The starting design is an antibody Fv directed at the monooxygenase component MmoB/DmpM of Kyrpidia tusciae.

Target: MNLKLDSGVLNGCGITMNDSEQARVIAEVMRTKPGVRVSEEPALINIDADRNLVFNMAELSEAMGSDFDVYQFQIEVTAYYGRMVVQDDQVILFANQEEAMKYYKG

Starting design: VH: EVKLVESGGDLVKPGGSLKLSCAASGFTFSFFFMSWVRQTPDKRLEWVATILQSGKTTYYPDSVKGRFTISRDNAKNTLYLQIDSLKSEDTAIYFCAREVLFEGMEYWGQGTSVTVSS VL: DIVMTQSPATLSVTPGDRVSLSCRASQTINNKLHWYQQKSHESPRLLIKFASELVSGIPSRFSGSGSGSDFTLSINSVEPEDVGVYYCQNYLSLPYTFGGGTKLEIK

Predicted complex (target, then binder):
């Protein structure tokens, strides 16, 4: 953690994936979403947003042409930042911890 | 406090059936994935079932697929495991666990003992 | 299935010793490895998630390291209360498989 962050740098949320065929499909679907940034580095794919990211498994399954669930999604993710919420059919990341806490604080 | 209490373990004969229950309290049950993990007499741990929030999606390892059925009743805050066609290798202590994908199984019950013997 | 191999099977130590417990996966699992402690007559207790993240409430003498297929749980100064069996778990993909355990005991 750098204590001297640039002014204007915003907290956000995001995932990092190893470059794979499924990760590339996820990236192409998410690239079309407003406010979502996709960056590709050697062997890595990053997907980031300022407020939240929603990964819908039905939408991803359609893009892949095969069934794709939250456990298969977890295989692709090697790191993330923000607060992650996993549900039956989607994975949501929030930059705001208070919004995420509505889904599993207990 | 998060609390999970298993019940229904018994001594049963091979080929029989048994239904285990896990009563949950201290958290919003319907927000969590739930799992069953068993511990055999040699102290080895084996995951045997997971059920997602709505109860519609379930997962099993090949060793129990077709014989074990996990289910949940979100109105009663209760998780179930139906075990059919019991075999001697099903002898174990069965734990229920609250699972959060990307976080793991932080909360476990105390276990209920199943013994399969002729 | 991903096979998790733990060594040693039993580790006998003196309080205050620094100890290391080994876990090897049969294939790469990146950092998706959890560690559990099970004391006598208790259920397993999650200690370390994702190879190195200490769970809230776990003493700081515990730490985890490694990635890929080789992982280590370390206790920098063993306490008598640490006696028990330690399990690693593949958390990359289903089926979530456990190692055979390392029993930690006091000489």
């Amino acid at each position: 953690m750098n204590l001297k962050l640039d002014s204007g740098v915003l907290n956000g949320c995001g995932i990092t994936m190893n470059d794979s065929e499924q990760a590339r499909v996820i990236a192409e679907v998410m690239r079309t979403k407003p406010g979502v940034r996709v960056s590709e580095e050697p062997a890595l794919i990053n997907i980031d947003a300022d407020r939240n990211l929603v990964f819908n498994m039905a939408e991803l399954s359609e893009a892949m042409g095969s069934d794709f669930d939250v456990y298969q999604f977890q295989i692709e993710v090697t790191a993330y930042y923000g607060r992650m919420v996993v549900q039956d059919d989607q994975v949501i990341l929030f930059a705001n911890q208070e919004e995420a806490m509505k889904y599993y604080k207990g | 406090e998060v609390k999970l209490v298993e019940s229904g373990g018994d001594l049963v004969k091979p080929g029989g059936s048994l239904k285990l229950s896990c009563a949950a309290s201290g958290f919003t049950f319907s927000f969590f994935f739930m799992s069953w993990v068993r511990q055999t007499p040699d102290k080895r741990l084996e995951w045997v079932a997971t059920i997602l929030q709505s109860g519609k999606t379930t997962y099993y390892p090949d060793s129990v697929k077709g014989r074990f059925t996990i289910s949940r009743d979100n109105a009663k805050n209760t998780l179930y495991l139906q075990i059919d066609s019991l075999k001697s290798e099903d002898t174990a202590i069965y734990f229920c666990a609250r699972e959060v994908l990307f976080e793991g199984m932080e909360y476990w019950g105390q276990g209920t003992s199943v013994t399969v013997s002729s | 299935d991903i096979v998790m191999t733990q060594s040693p099977a039993t580790l006998s130590v003196t309080p205050g010793d620094r100890v290391s417990l080994s876990c090897r996966a049969s294939q790469t699992i990146n950092n998706k490895l959890h560690w559990y402690q099970q004391k006598s007559h208790e259920s397993p207790r999650l200690l370390i998630k994702f190879a190195s993240e200490l769970v809230s409430g776990i003493p700081s003498r515990f730490s985890g390291s490694g990635s890929g297929s080789d992982f280590t749980l370390s206790i920098n100064s063993v306490e008598p209360e640490d006696v028990g069996v330690y399990y690693c778990q593949n958390y990359l993909s289903l089926p979530y498989t456990f190692g055979g355990g390392t029993k930690l005991e006091i000489k």

Numbering runs sequentially along each chain, not by an antibody scheme. All structures and binding effects here come from computation, not measurement.

Heavy-chain F33, L101 and F102 cover a largely hydrophobic patch running from the target's V70–Q74 helix to its M84–Q87 strand. CDR-H2 reaches the target's loop aspartates D69 and D88, and CDR-H1 meets its C-terminal Y103 and Y104. The light chain lies along target Y71, Q74 and I75. Each trial is compared with the parent, the best design so far.

## Trial 1: light-chain N30F+L94E

N30 in CDR-L1 only grazes target N18 and T78, while L94 in CDR-L3 rests against target Y71. Computed binding goes down sharply. Neither new residue holds a contact. Glutamate is probably a poor substitute for leucine beside an aromatic ring, though N30F may share the blame.

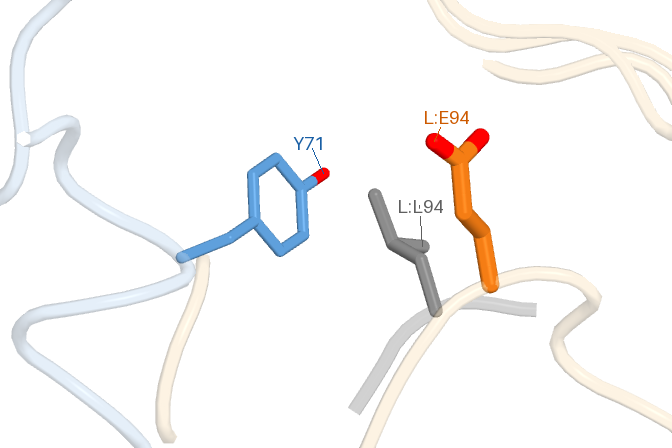
Light-chain L94E near target Y71, with the old side chain in gray, the new one in orange and the target in blue. Each close-up shows one of several predicted models, with close polar atoms joined by dashes; some don't hold up in repeat predictions, and the text doesn't count them.

## Trial 2: light-chain K32H

K32 in CDR-L1 lies against target Q74 and hydrogen-bonds to the backbone of Q74 and V77. Predicted affinity is essentially unchanged, and the parent stays. Histidine keeps the Q74 packing and the V77 bond, and a new bond from light-chain N31 to the target T78 backbone may offset the one lost.

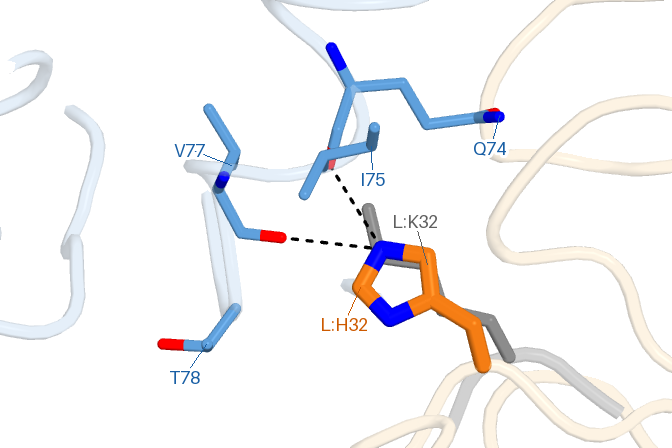
Light-chain K32H with target Q74, I75, V77 and T78.

## Trial 3: heavy-chain G26Y+F33L

In CDR-H1, G26 brushes target G106, and F33 sits against target V70, Y71, V86 and Q87. The variant scores below the parent. Y26 finds no lasting partner, and L33 only skims Y71 and V86. Leucine likely cannot span helix and strand as the ring does, although the edits are not tested separately.

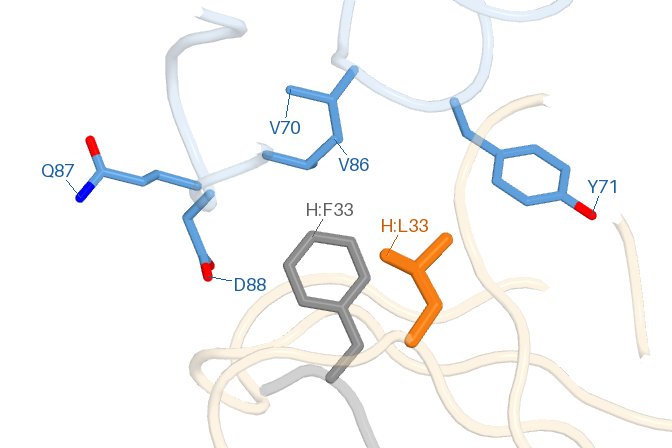
Heavy-chain F33L with target V70, Y71, V86, Q87 and D88.

## Trial 4: heavy-chain F32E+T50L+F102I

F32 contacts target Y104, T50 grazes Y71, and F102 in CDR-H3 nestles among F73, Q74, V77, Y80, M84 and V86. The combination is predicted to destabilize the complex. L50 gains packing with Y71 and I102 a backbone bond to Q74, but E32 loses Y104, and I102 loses F73 and V86. Removing aromatic surface plausibly outweighs the gains.

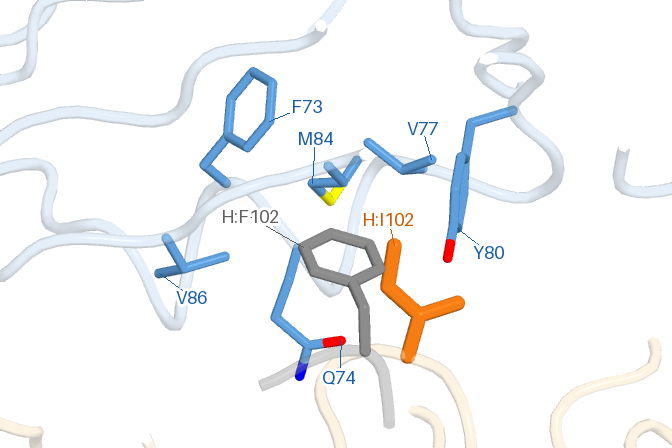
Heavy-chain F102I with target F73, Q74, V77, Y80, M84 and V86.

## Trial 5: heavy-chain F31Y, light-chain N30Y+L94P

Heavy-chain F31 leans on target Y103, light-chain N30 skims N18 and T78, and light-chain L94 meets Y71. Predicted affinity decreases greatly. The variant cannot be placed reliably, so no contacts explain the result. Proline may distort CDR-L3, but any of the edits could be responsible.

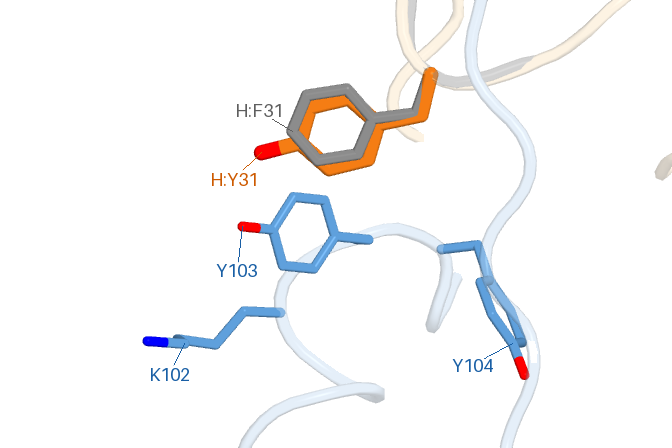
Heavy-chain F31Y, laid onto the parent's pose, with target K102, Y103 and Y104.

## Trial 6: heavy-chain L52Q, light-chain Y91G+Y96Q

Heavy-chain L52 touches target D88. In CDR-L3, the Y91 backbone bonds to target Q74, and Y96 lies against Y71. These edits are expected to hurt. Q52 adds a bond to the D88 backbone and G91 keeps the Q74 bond, but Q96 hardly reaches Y71. Heavy-chain F102 also loses target V77 and Y80, suggesting that the tyrosines help support CDR-H3.

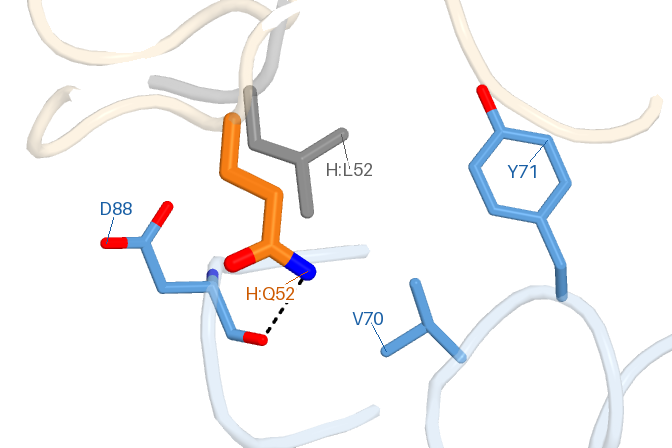
Heavy-chain L52Q with target V70, Y71 and D88.

## Trial 7: heavy-chain Y59F

Y59 in CDR-H2 hydrogen-bonds to target D69 and rests against Y71. Computed binding goes down. Phenylalanine preserves the ring contact but lacks the hydroxyl, so the lost bond to D69 is the likely cause.

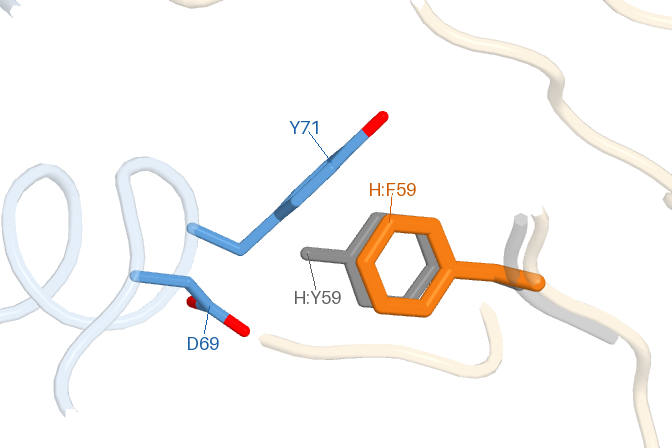
Heavy-chain Y59F with target D69 and Y71.

## Trial 8: heavy-chain F102R, light-chain L94F

Heavy-chain F102 occupies the patch between target F73 and V86, and light-chain L94 adjoins Y71. The pair scores far below the parent. F94 still meets Y71, but R102 retains only Q74, Y80 and M84. Heavy-chain E103 loses its bond to target Y80, and light-chain K32 its bond to Q74. A charge in this hydrophobic site is the likelier culprit, though it is not isolated.

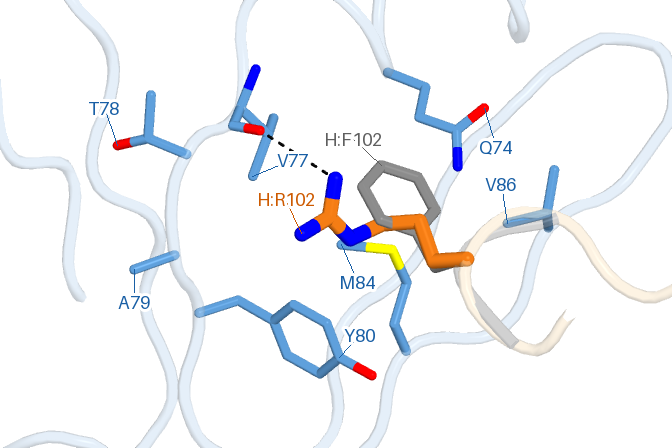
Heavy-chain F102R with target Q74, V77, T78, A79, Y80, M84 and V86.

## Trial 9: heavy-chain F31V

F31 in CDR-H1 sits against Y103 in the target's last helix. Predicted affinity increases, and this variant becomes the parent. V31 contacts target Y104 instead, and heavy-chain F27 loses its hold on G106. The smaller side chain may fit this edge more easily, but the contacts do not clearly explain the gain.

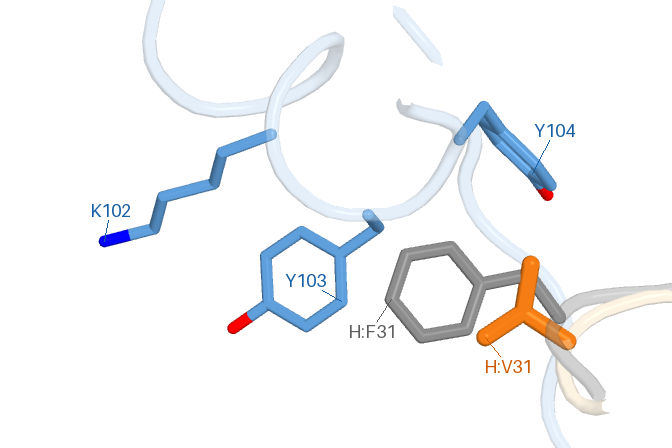
Heavy-chain F31V with target K102, Y103 and Y104.

## Trial 10: heavy-chain F33L+Q53T, light-chain Y96P

Heavy-chain F33 bridges the target's helix and strand, heavy-chain Q53 touches Q87 and bonds to D88, and light-chain Y96 meets Y71. The set is predicted to destabilize the complex strongly. T53 still bonds to D88, but L33 makes only glancing contact and P96 nothing stable. Stripping both rings from around Y71 probably accounts for much of the loss.

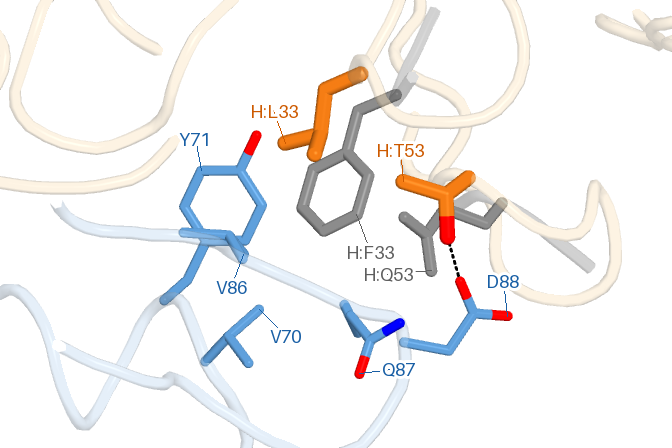
Heavy-chain F33L+Q53T with target V70, Y71, V86, Q87 and D88.

## Trial 11: light-chain E53V+L94M

E53 in CDR-L2 brushes target N2, and L94 lies against Y71. The variant scores about level with the parent and is not kept. V53 has no persistent contact, while M94 maintains the packing with Y71. A flexible hydrophobic side chain appears able to stand in for leucine here.

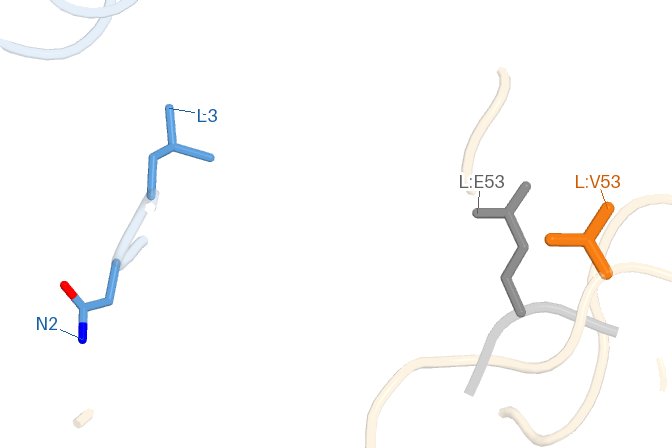
Light-chain E53V with target N2 and L3.

## Trial 12: heavy-chain F33V

The F33 ring contacts target V70, Y71, V86 and Q87. Computed binding goes down steeply. Valine only grazes Y71, and new contacts from heavy-chain T50, L52 and Q53 do not compensate. This single edit, consistent with both trials containing F33L, suggests that the site needs a large ring to fill it.

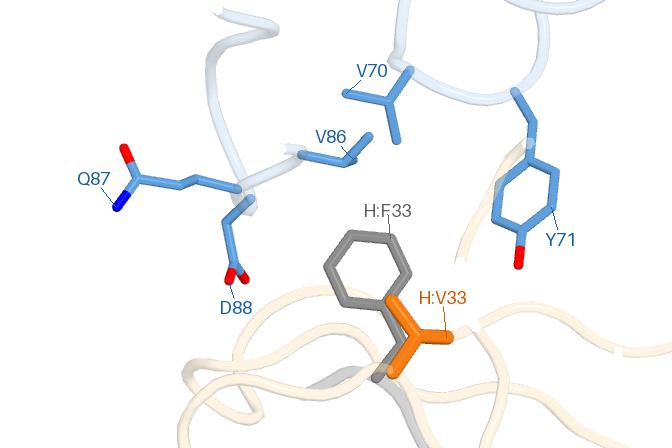
Heavy-chain F33V with target V70, Y71, V86, Q87 and D88.

## Trial 13: heavy-chain L52K, light-chain L92Y

Heavy-chain L52 rests on target D88, and light-chain L92 touches I75 and bonds through its backbone to Q74. Together the edits are expected to help, and both are carried forward. K52 forms a salt bridge with target D69 and bonds to the D88 backbone while still lying against that residue. Y92 keeps only the I75 contact, and heavy-chain E99 loses a bond to target Y71. A positive charge between the aspartates is the likeliest source of the gain, though Y92 may contribute.

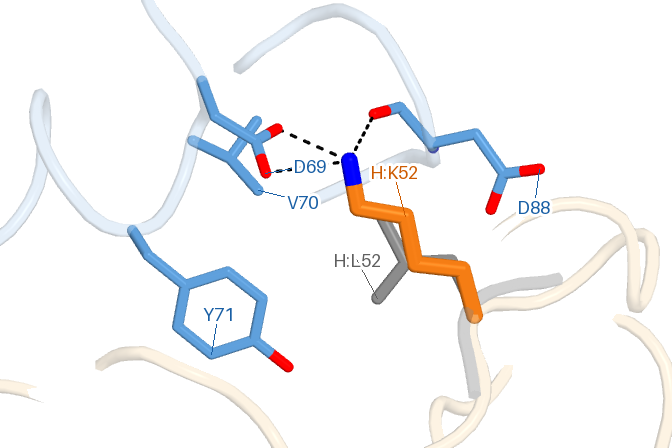
Heavy-chain L52K with target D69, V70, Y71 and D88.

## Trial 14: heavy-chain V31F+V100E+L101H

V31 touches target Y104. In CDR-H3, V100 has no stable contact, and L101 lies among target V70, Y71, Q74 and V86. Predicted affinity increases, making this the new parent. The restored F31 returns to Y103, and E100 remains unengaged. H101 lies against target V85, V86 and Y104 and bonds to the backbone of V86 and Y103. Heavy-chain F102 takes over V70 and Y71, giving up F73 and V77. Histidine's ability to both pack and hydrogen-bond may drive the improvement, but no variant isolates it.

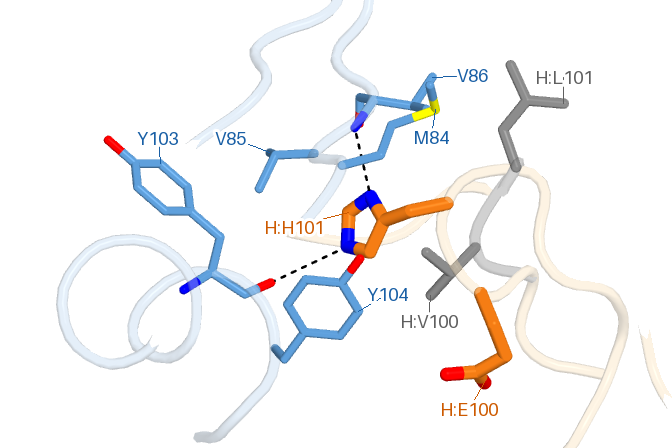
Heavy-chain L101H+V100E, with the old binder laid onto the new pose, beside target M84, V85, V86, Y103 and Y104.

## Trial 15: heavy-chain K52E

K52 pairs with target D69 and bonds to the D88 backbone. The edit is expected to hurt severely and is discarded. No dependable binding arrangement emerges. Glutamate would remove the salt bridge and probably repel both aspartates, supporting a charge-based reading of trial 13.

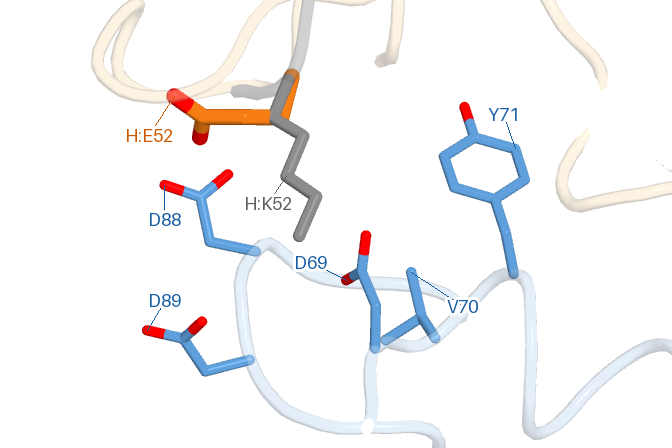
Heavy-chain K52E, laid onto the parent's pose, with target D69, V70, Y71, D88 and D89.

## What the predictions favor

The best design comes from trial 14. It carries heavy-chain L52K+V100E+L101H and light-chain L92Y, has a confidently modelled interface, and scores far above the start.

Final design: VH: EVKLVESGGDLVKPGGSLKLSCAASGFTFSFFFMSWVRQTPDKRLEWVATIKQSGKTTYYPDSVKGRFTISRDNAKNTLYLQIDSLKSEDTAIYFCAREEHFEGMEYWGQGTSVTVSS VL: DIVMTQSPATLSVTPGDRVSLSCRASQTINNKLHWYQQKSHESPRLLIKFASELVSGIPSRFSGSGSGSDFTLSINSVEPEDVGVYYCQNYYSLPYTFGGGTKLEIK

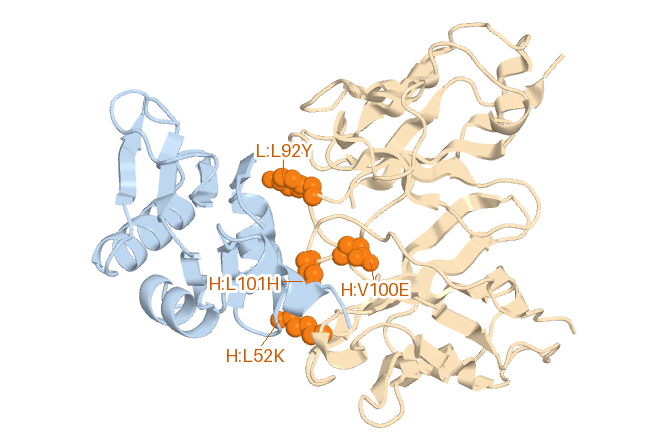
The final complex, with the target in pale blue, the binder in pale orange and side chains that differ from the start as orange spheres.

The predictions favor aromatic cover over the target's V70, Y71, M84 and V86, supplied by heavy-chain F33 and F102. Target Y71 also suits tyrosine at light-chain 96 and leucine or methionine at light-chain 94. Around target D69 and D88, they favor a positive charge at heavy-chain 52 and the hydroxyl of heavy-chain Y59. The exposed backbone of target V86 and Y103 accepts histidine at heavy-chain 101, and that of V77 accepts lysine or histidine at light-chain 32. Heavy-chain 31 appears to tolerate either phenylalanine or valine.

The clearest things to avoid are shrinking heavy-chain F33, removing the Y59 hydroxyl and placing an acid at heavy-chain 52. Combined edits also argue, less firmly, against charges at heavy-chain 102 or light-chain 94, prolines at light-chain 94 or 96, and large rings at light-chain 30.